Fitting a minibinder to a Paenibacillus C40 peptidase

The surface this binder covered on its target, a C40 family peptidase from Paenibacillus, was made mostly of loops, with aromatic side chains set among charged and polar ones. The binder, 71 residues long, laid two helices across it. All structures and binding outcomes described here were computed, and none was measured.

The target sequence: MTTRIGKTLLSIGICSTVALSGSILSDASVMKAEAAYSTSVANKVIQTGKKYIGTPYVFGAKTGRTSAFDCSSFTQYIFKKNGIKLPRSSRQQSKVGTKVSKTKLLPGDLIFSDTNRDGVINHVSVYLGNNKIIHTYKKGVGVTISNFKGSAWDKTFVTARRVIR

The starting binder: QMSREEMKAFMHQMQEFMEAIFEMMDKNDDDDDDDENARYAQRLLEQGQPYFEEYEEAMEEFMEMEFGDDQ

Here is the predicted structure of the unmutated complex.
Amino acid sequence: MTTRIGKTLLSIGICSTVALSGSILSDASVMKAEAAYSTSVANKVIQTGKKYIGTPYVFGAKTGRTSAFDCSSFTQYIFKKNGIKLPRSSRQQSKVGTKVSKTKLLPGDLIFSDTNRDGVINHVSVYLGNNKIIHTYKKGVGVTISNFKGSAWDKTFVTARRVIR
Amino acid sequence: QMSREEMKAFMHQMQEFMEAIFEMMDKNDDDDDDDENARYAQRLLEQGQPYFEEYEEAMEEFMEMEFGDDQ
């Protein structure tokens, strides 16, 4: 009786200690990763995006192509080049990562807008800092940098997401 | 010449159609049926280009009407 009870208590104690320590370390690591913002990765994503300034806009542009983009294939490409997978549509991208308030935007944050005001997200852009965004939205302009505050994308803002760690 | 409301309705319909196509593309990662769906989705995108060009024109016109001074 004593030997069996002693083994059970020791096993429970070891599992509880390991699980608690593992949970605490895991939670701390997750909190640090969510609080930690990689300026290096953000700069790489932004530099990748800037290489494509002027690339034509085509609605529904093929995934993985660099000869034409739409708003969400552009973000999908430049993030994938830097180790961050995004889904294909802006609507799906708006559900990824951590929500960010408009007043706490950092370079590399994704900004989502409903530019035709139909109640559904239809546009994504990348915040550059200093009131600038990089995105593509118009045939003939292609990938470009725009002012954010006071723009259509600010006025139709829905949410922002941080996916850079 | 579409009215503002007609442009919004057309753009909404095209966005819903496109979202369905994108969902087919995102589901293609894991099996042979997904590969066929991805090829079909890409063919729909290519065949739909004239309508997508109309979407692009409607969006440009809408944005100019609504936000021309703020761009």

At the outset, the binder's first helix ran from target Asn116 and Asp118 past Arg91 to Arg88. Its second helix passed target Phe59 and Lys138 and ended near Arg117 and Ala152. Each mutant was built on, and compared with, the best design so far, called the incumbent.

The first mutant changed binder Glu16 to Tyr, and with it the binder was predicted to bind far more loosely. Glu16, on the first helix, had formed a salt bridge with target Arg91, whereas the uncharged tyrosine only grazed Arg91 and Val120. Next door, binder Gln15 lost its hydrogen bonds to target Asn116, Asp118 and Asn122. The charge pair probably helped seat this stretch of helix, and Glu16 stayed.

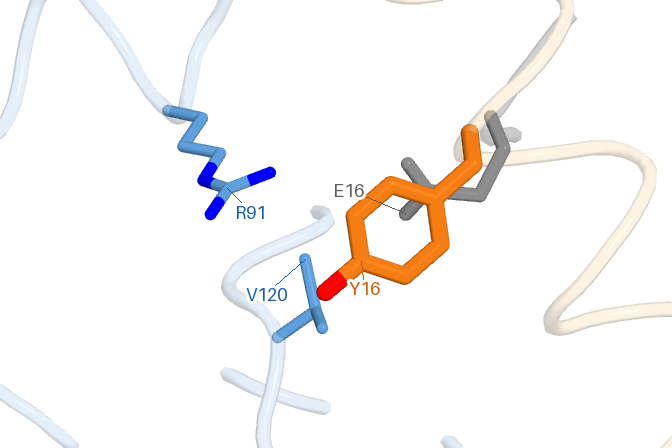
Binder Glu16 to Tyr beside target Arg91 and Val120, with the old side chain gray, the new one orange and target residues blue. The close-ups each come from a single predicted structure, whose polar contacts are dashed; the text goes by what most predictions agree on, which may be fewer bonds.

The mutant combining His12 to Asp, Glu56 to Pro and Glu66 to Asp lost a great deal of predicted affinity and was dropped. Binder His12 had hydrogen-bonded to target Asp118, Glu56 to the backbone of target Phe59, and Glu66 had paired with target Arg117. No reliable pose emerged, so the cause was uncertain. Proline could have disrupted the second helix, and an aspartate could have been repelled by Asp118.

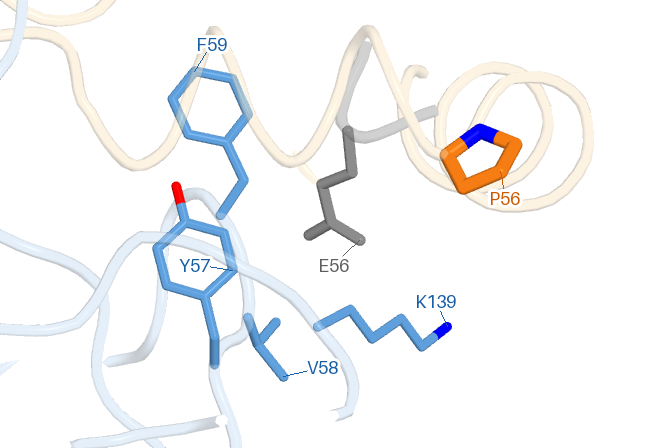
Binder Glu56 to Pro, laid onto the earlier pose near target Tyr57, Phe59 and Lys139.

Taken together, Phe22 to Leu, Glu56 to Asp and Met59 to Glu were predicted to bind much less tightly than the incumbent, which stood. Binder Phe22 had rested against target Gly60, Arg88 and Ser89, and binder Met59 against target Asn116. This mutant could not be placed with confidence either. Shortening residue 56 may have broken its backbone hydrogen bond, or the new charge at 59 may have been unwelcome.

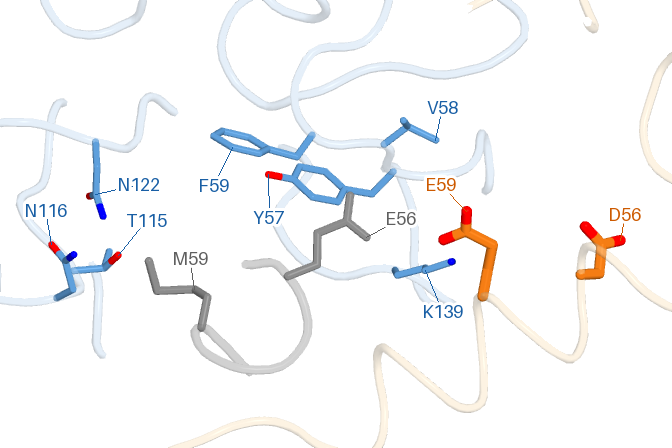
Binder Glu56 to Asp and Met59 to Glu, laid onto the earlier pose near target Tyr57, Phe59 and Asn116.

When the binder carried Met25 to Gln, its computed affinity held about steady. This first-helix residue went from brushing target Thr63 to brushing target Arg88, so little seemed to depend on it. Binder Gln15 lost hydrogen bonds to target Asp118 and Asn122 at no evident cost. The mutation was not kept.

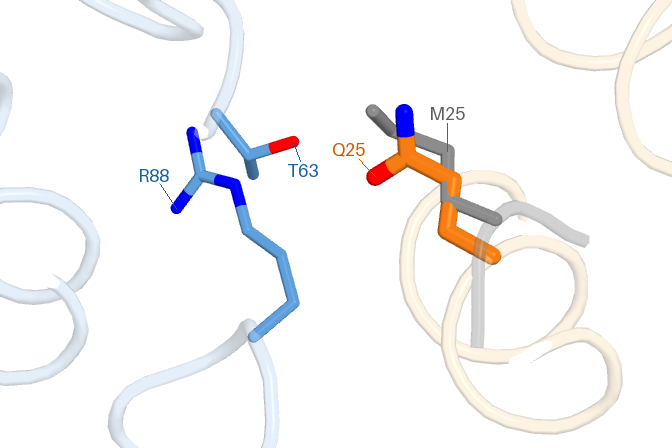
Binder Met25 to Gln with target Thr63 and Arg88.

With Gln15 to Asn, Phe22 to Glu, Glu56 to Asn and Glu60 to Asp installed, the design was modelled as a roughly equivalent binder and was set aside. The shorter Asn15 and Asn56 gave up their predecessors' hydrogen bonds, while Asp60 still lay against target Lys138. Binder Glu22 gained a salt bridge to target Arg88 but sat near the like charge of target Asp70. Gains and losses may have cancelled.

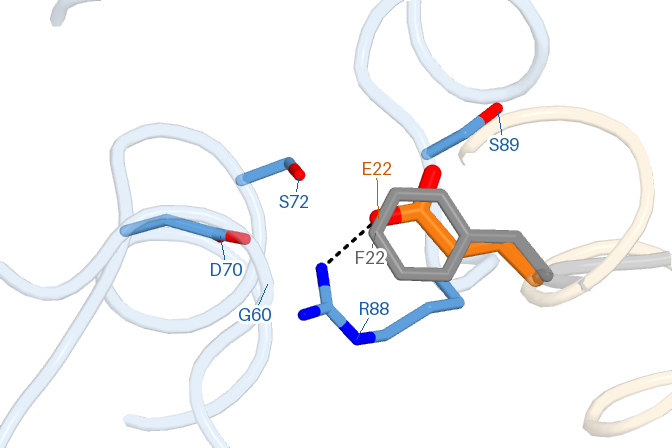
Binder Phe22 to Glu among target Asp70, Arg88 and Ser89.

With Phe22 to Gln, predicted affinity rose, and this mutant became the incumbent. Glutamine kept the ring's contact with target Arg88 and Ser89, reached target Phe59 and added a hydrogen bond to target Asp70. A neutral amide can donate a hydrogen bond to a carboxylate that would repel glutamate, which plausibly suited this site of mixed charge. Elsewhere, binder Leu45 gained contact with target Phe59 as binder Tyr55 lost it.

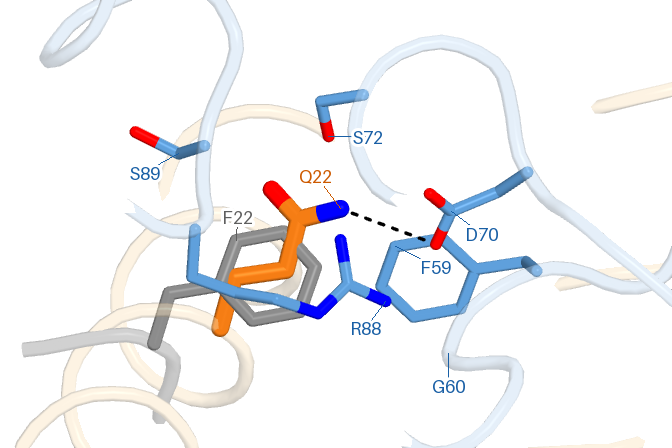
Binder Phe22 to Gln among target Phe59, Asp70, Arg88 and Ser89.

Once Gln15 to His was introduced, the binder was predicted to bind more loosely. Gln15 had hydrogen-bonded to target Asn116, Asp118 and Asn122. Histidine instead leaned on target Val120 and Asn122 and bonded to the backbone of Ile121. In this setting the ring apparently did not repay the loss of the amide's network, and glutamine stayed.

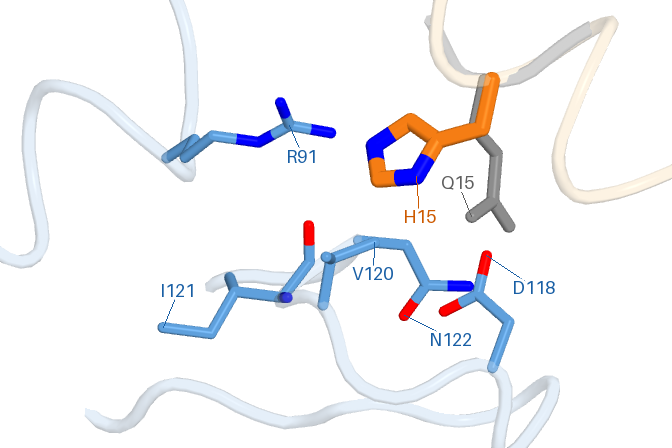
Binder Gln15 to His near target Asp118, Val120, Ile121 and Asn122, with the old binder laid onto the new pose.

The mutant with Met18 to Ala, Asp26 to Gln and Phe52 to Ile gained predicted affinity, and all three were carried forward. Binder residues 18 and 52, one on each helix, still touched target Phe59 despite shrinking, and binder Phe17 and Tyr55 now joined them. Smaller side chains may have let that ring settle between the helices. In the binder's loop, residue 26 traded a hydrogen bond to the backbone of target Arg88 for one to Gln92. No mutation could be credited individually.

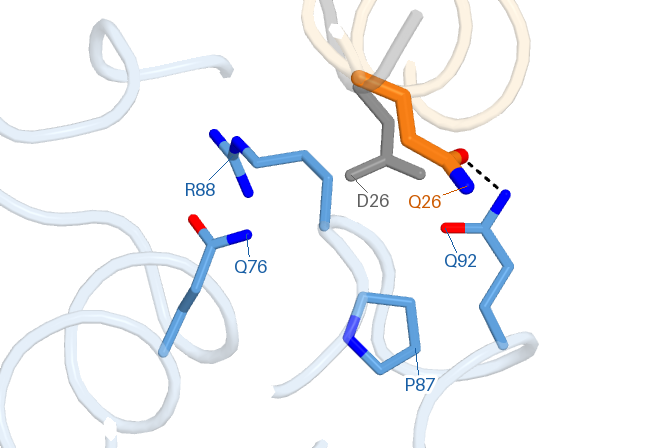
Binder Asp26 to Gln near target Pro87, Arg88 and Gln92.

Taken alone, Tyr55 to Ile gave a binder expected to bind far less tightly than the incumbent, so the tyrosine was retained. From the second helix, Tyr55 had pressed against target Phe59. The mutant had no dependable pose, but a shorter, branched side chain probably could not replace the broad aromatic surface.

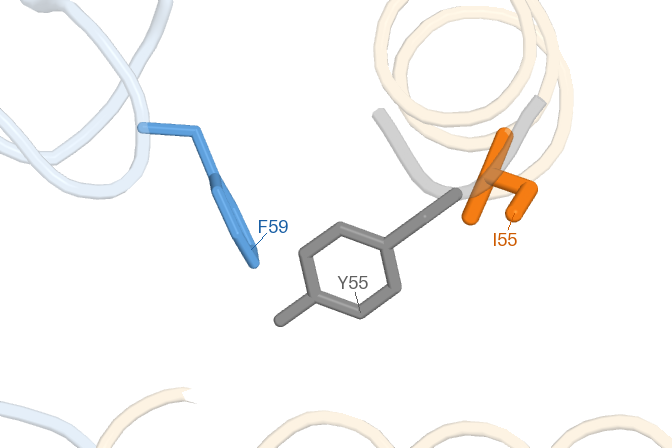
Binder Tyr55 to Ile, laid onto the earlier pose beside target Phe59.

When the binder carried Ala38 to Met, its predicted affinity hardly moved. Alanine, on the second helix, had made no lasting contact, while methionine reached target Lys62. Touching a flexible lysine may be worth little, and the incumbent stood.

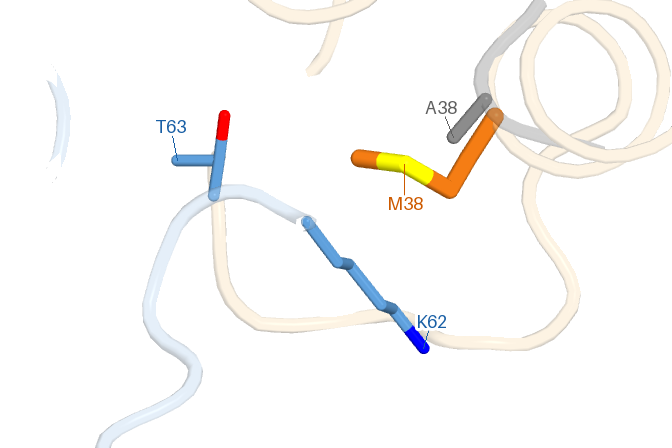
Binder Ala38 to Met with target Lys62 and Thr63.

With His12 to Lys, Met25 to Glu, Phe62 to His and Asp70 to Ile installed, the binder was predicted to be far inferior and was discarded. Glu25 formed a salt bridge with target Arg88, His62 bonded to the backbone of target Thr115, and Ile70 met target Trp153. However, Lys12 lost the link to target Asp118 and the whole pose shifted, separating binder Glu16 from its salt bridge with target Arg91 and breaking binder Glu19's hydrogen bond to target Ser89. The new contacts seemingly could not offset a loosened first helix.

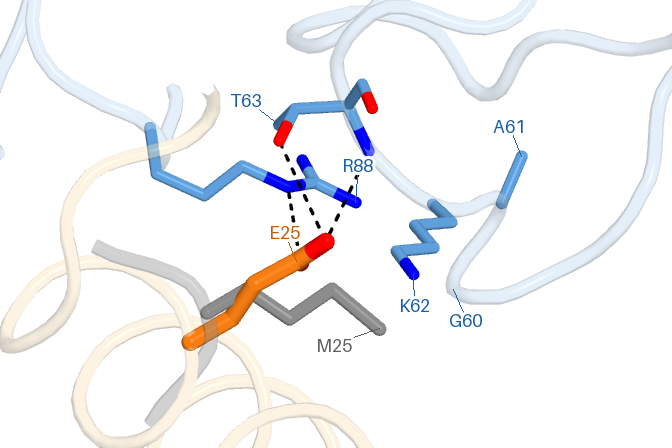
Binder Met25 to Glu near target Lys62, Thr63 and Arg88.

With Gln15 to His, Met25 to Gln, Glu56 to His and Phe67 to Tyr, computed affinity rose, making a new incumbent. Gln25 hydrogen-bonded to target Arg88 and the backbone of Gly60. His56 lay against target Tyr57 as well as Lys139, and His15 stayed against target Asn122. Tyr67, whose hydroxyl offers a hydrogen bond that phenylalanine cannot, engaged the backbone of target Thr115 while remaining against Arg117, Ala152 and Thr156. Alone in earlier designs, His15 had been unfavorable and Gln25 neutral, so the gain may have come from the other mutations or from the changed surroundings.

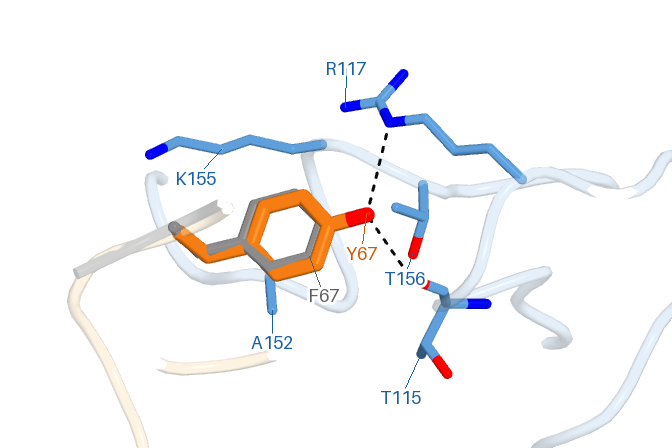
Binder Phe67 to Tyr among target Thr115, Arg117, Ala152 and Thr156.

Once Ile21 to Asn, Glu23 to Trp, Met59 to Phe and Glu60 to Asp were introduced, the binder was predicted to bind much more loosely, and none was kept. Binder residues 21 and 23 remained at the fringe. Binder residue 59 moved from target Lys138 to Tyr137, and the shorter Asp60 lost the salt bridge to Lys138. Releasing that lysine may have hurt, although Asp60 had been tolerated in an earlier combination. Binder Phe17 also came away from target Phe59.

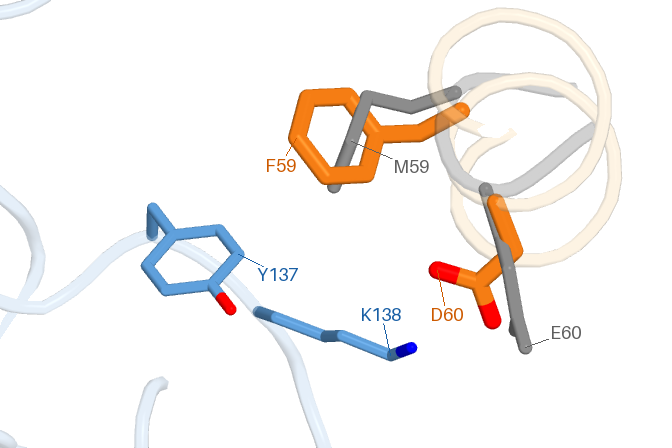
Binder Met59 to Phe and Glu60 to Asp with target Tyr137 and Lys138.

The mutant with Glu19 to Gln, Ala38 to Met and Phe62 to Tyr lost much predicted affinity and was dropped. Gln19 kept the hydrogen bond to target Ser89 but could not form a salt bridge with Arg91. Met38 found no stable partner, and Tyr62 added a bond to the backbone of target Asn116. Binder Met14 and Phe17 both left target Phe59. That loss or the missing charge could have been responsible, even though binder Glu23 now paired with Arg91.

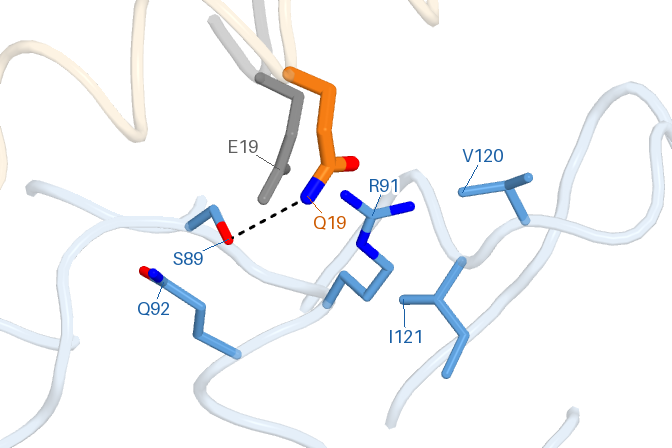
Binder Glu19 to Gln near target Ser89, Arg91 and Gln92.

Taken alone, Ile21 to Val gave a binder expected to bind about as tightly as the incumbent, and it was not adopted. Isoleucine, on the first helix, had only skimmed target Gly60, and valine made no persistent contact, so there was probably little to lose. A new salt bridge between binder Asp33 and target Arg65 brought no clear benefit.

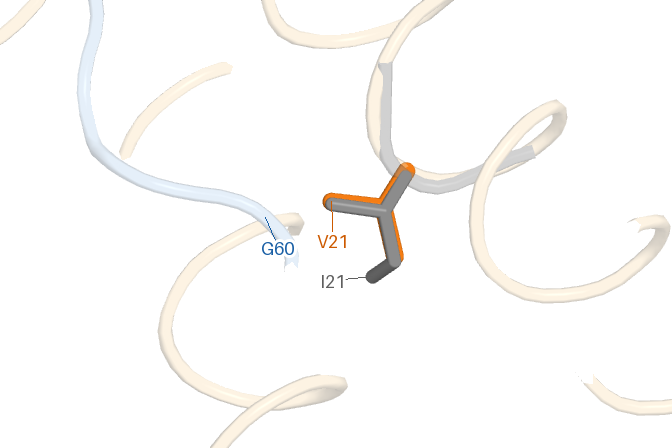
Binder Ile21 to Val beside target Gly60.

When the binder carried Phe17 to Trp, Met59 to Ile and Tyr67 to Gly, its predicted affinity fell sharply, and the incumbent stood. Phe17 had touched target Phe59, and Met59 target Lys138. Glycine removed the ring that had lain against target Arg117, Ala152 and Thr156, and it also tends to weaken helices, while tryptophan may have crowded Phe59. Without a trustworthy pose, these remained guesses.

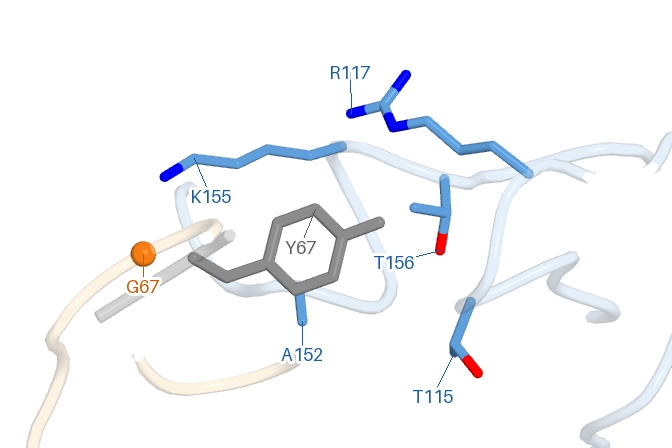
Binder Tyr67 to Gly, laid onto the earlier pose near target Thr115, Arg117, Ala152 and Thr156.

The best design overall therefore carried Gln15 to His, Met18 to Ala, Phe22 to Gln, Met25 to Gln, Asp26 to Gln, Phe52 to Ile, Glu56 to His and Phe67 to Tyr. It was predicted to bind far better than the start, with a confidently modelled interface.

Its sequence: QMSREEMKAFMHQMHEFAEAIQEMQQKNDDDDDDDENARYAQRLLEQGQPYIEEYHEAMEEFMEMEYGDDQ

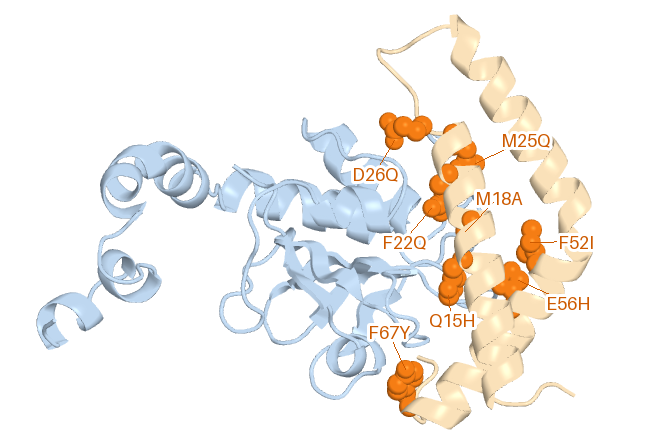
The final complex, with the target pale blue, the binder pale orange and side chains that differ from the start as orange spheres.

For this target, the predictions favored a hydrophobic cradle around its Phe59, built from binder Met14, Phe17, Ala18, Leu45, Ile52 and Tyr55, with the clearest evidence for the aromatic ring at 55. They favored glutamates at binder positions 16 and 19 facing target Arg91, and at 60 facing target Lys138, though only 16 was tested alone. Around target Arg88 they favored neutral amides, above all binder Gln22 beside target Asp70, with Gln25 and Gln26 supported only in combination. A tyrosine at binder position 67 appeared to suit the patch by target Thr115 and Arg117.

The predictions argued against trading Glu16's charge for bulk or stripping the ring from position 55. More tentatively, since these came in groups, they disfavored proline or glycine in the second helix and replacement of binder His12 or Met59. Changes at the fringe, at binder positions 21 and 38, offered little.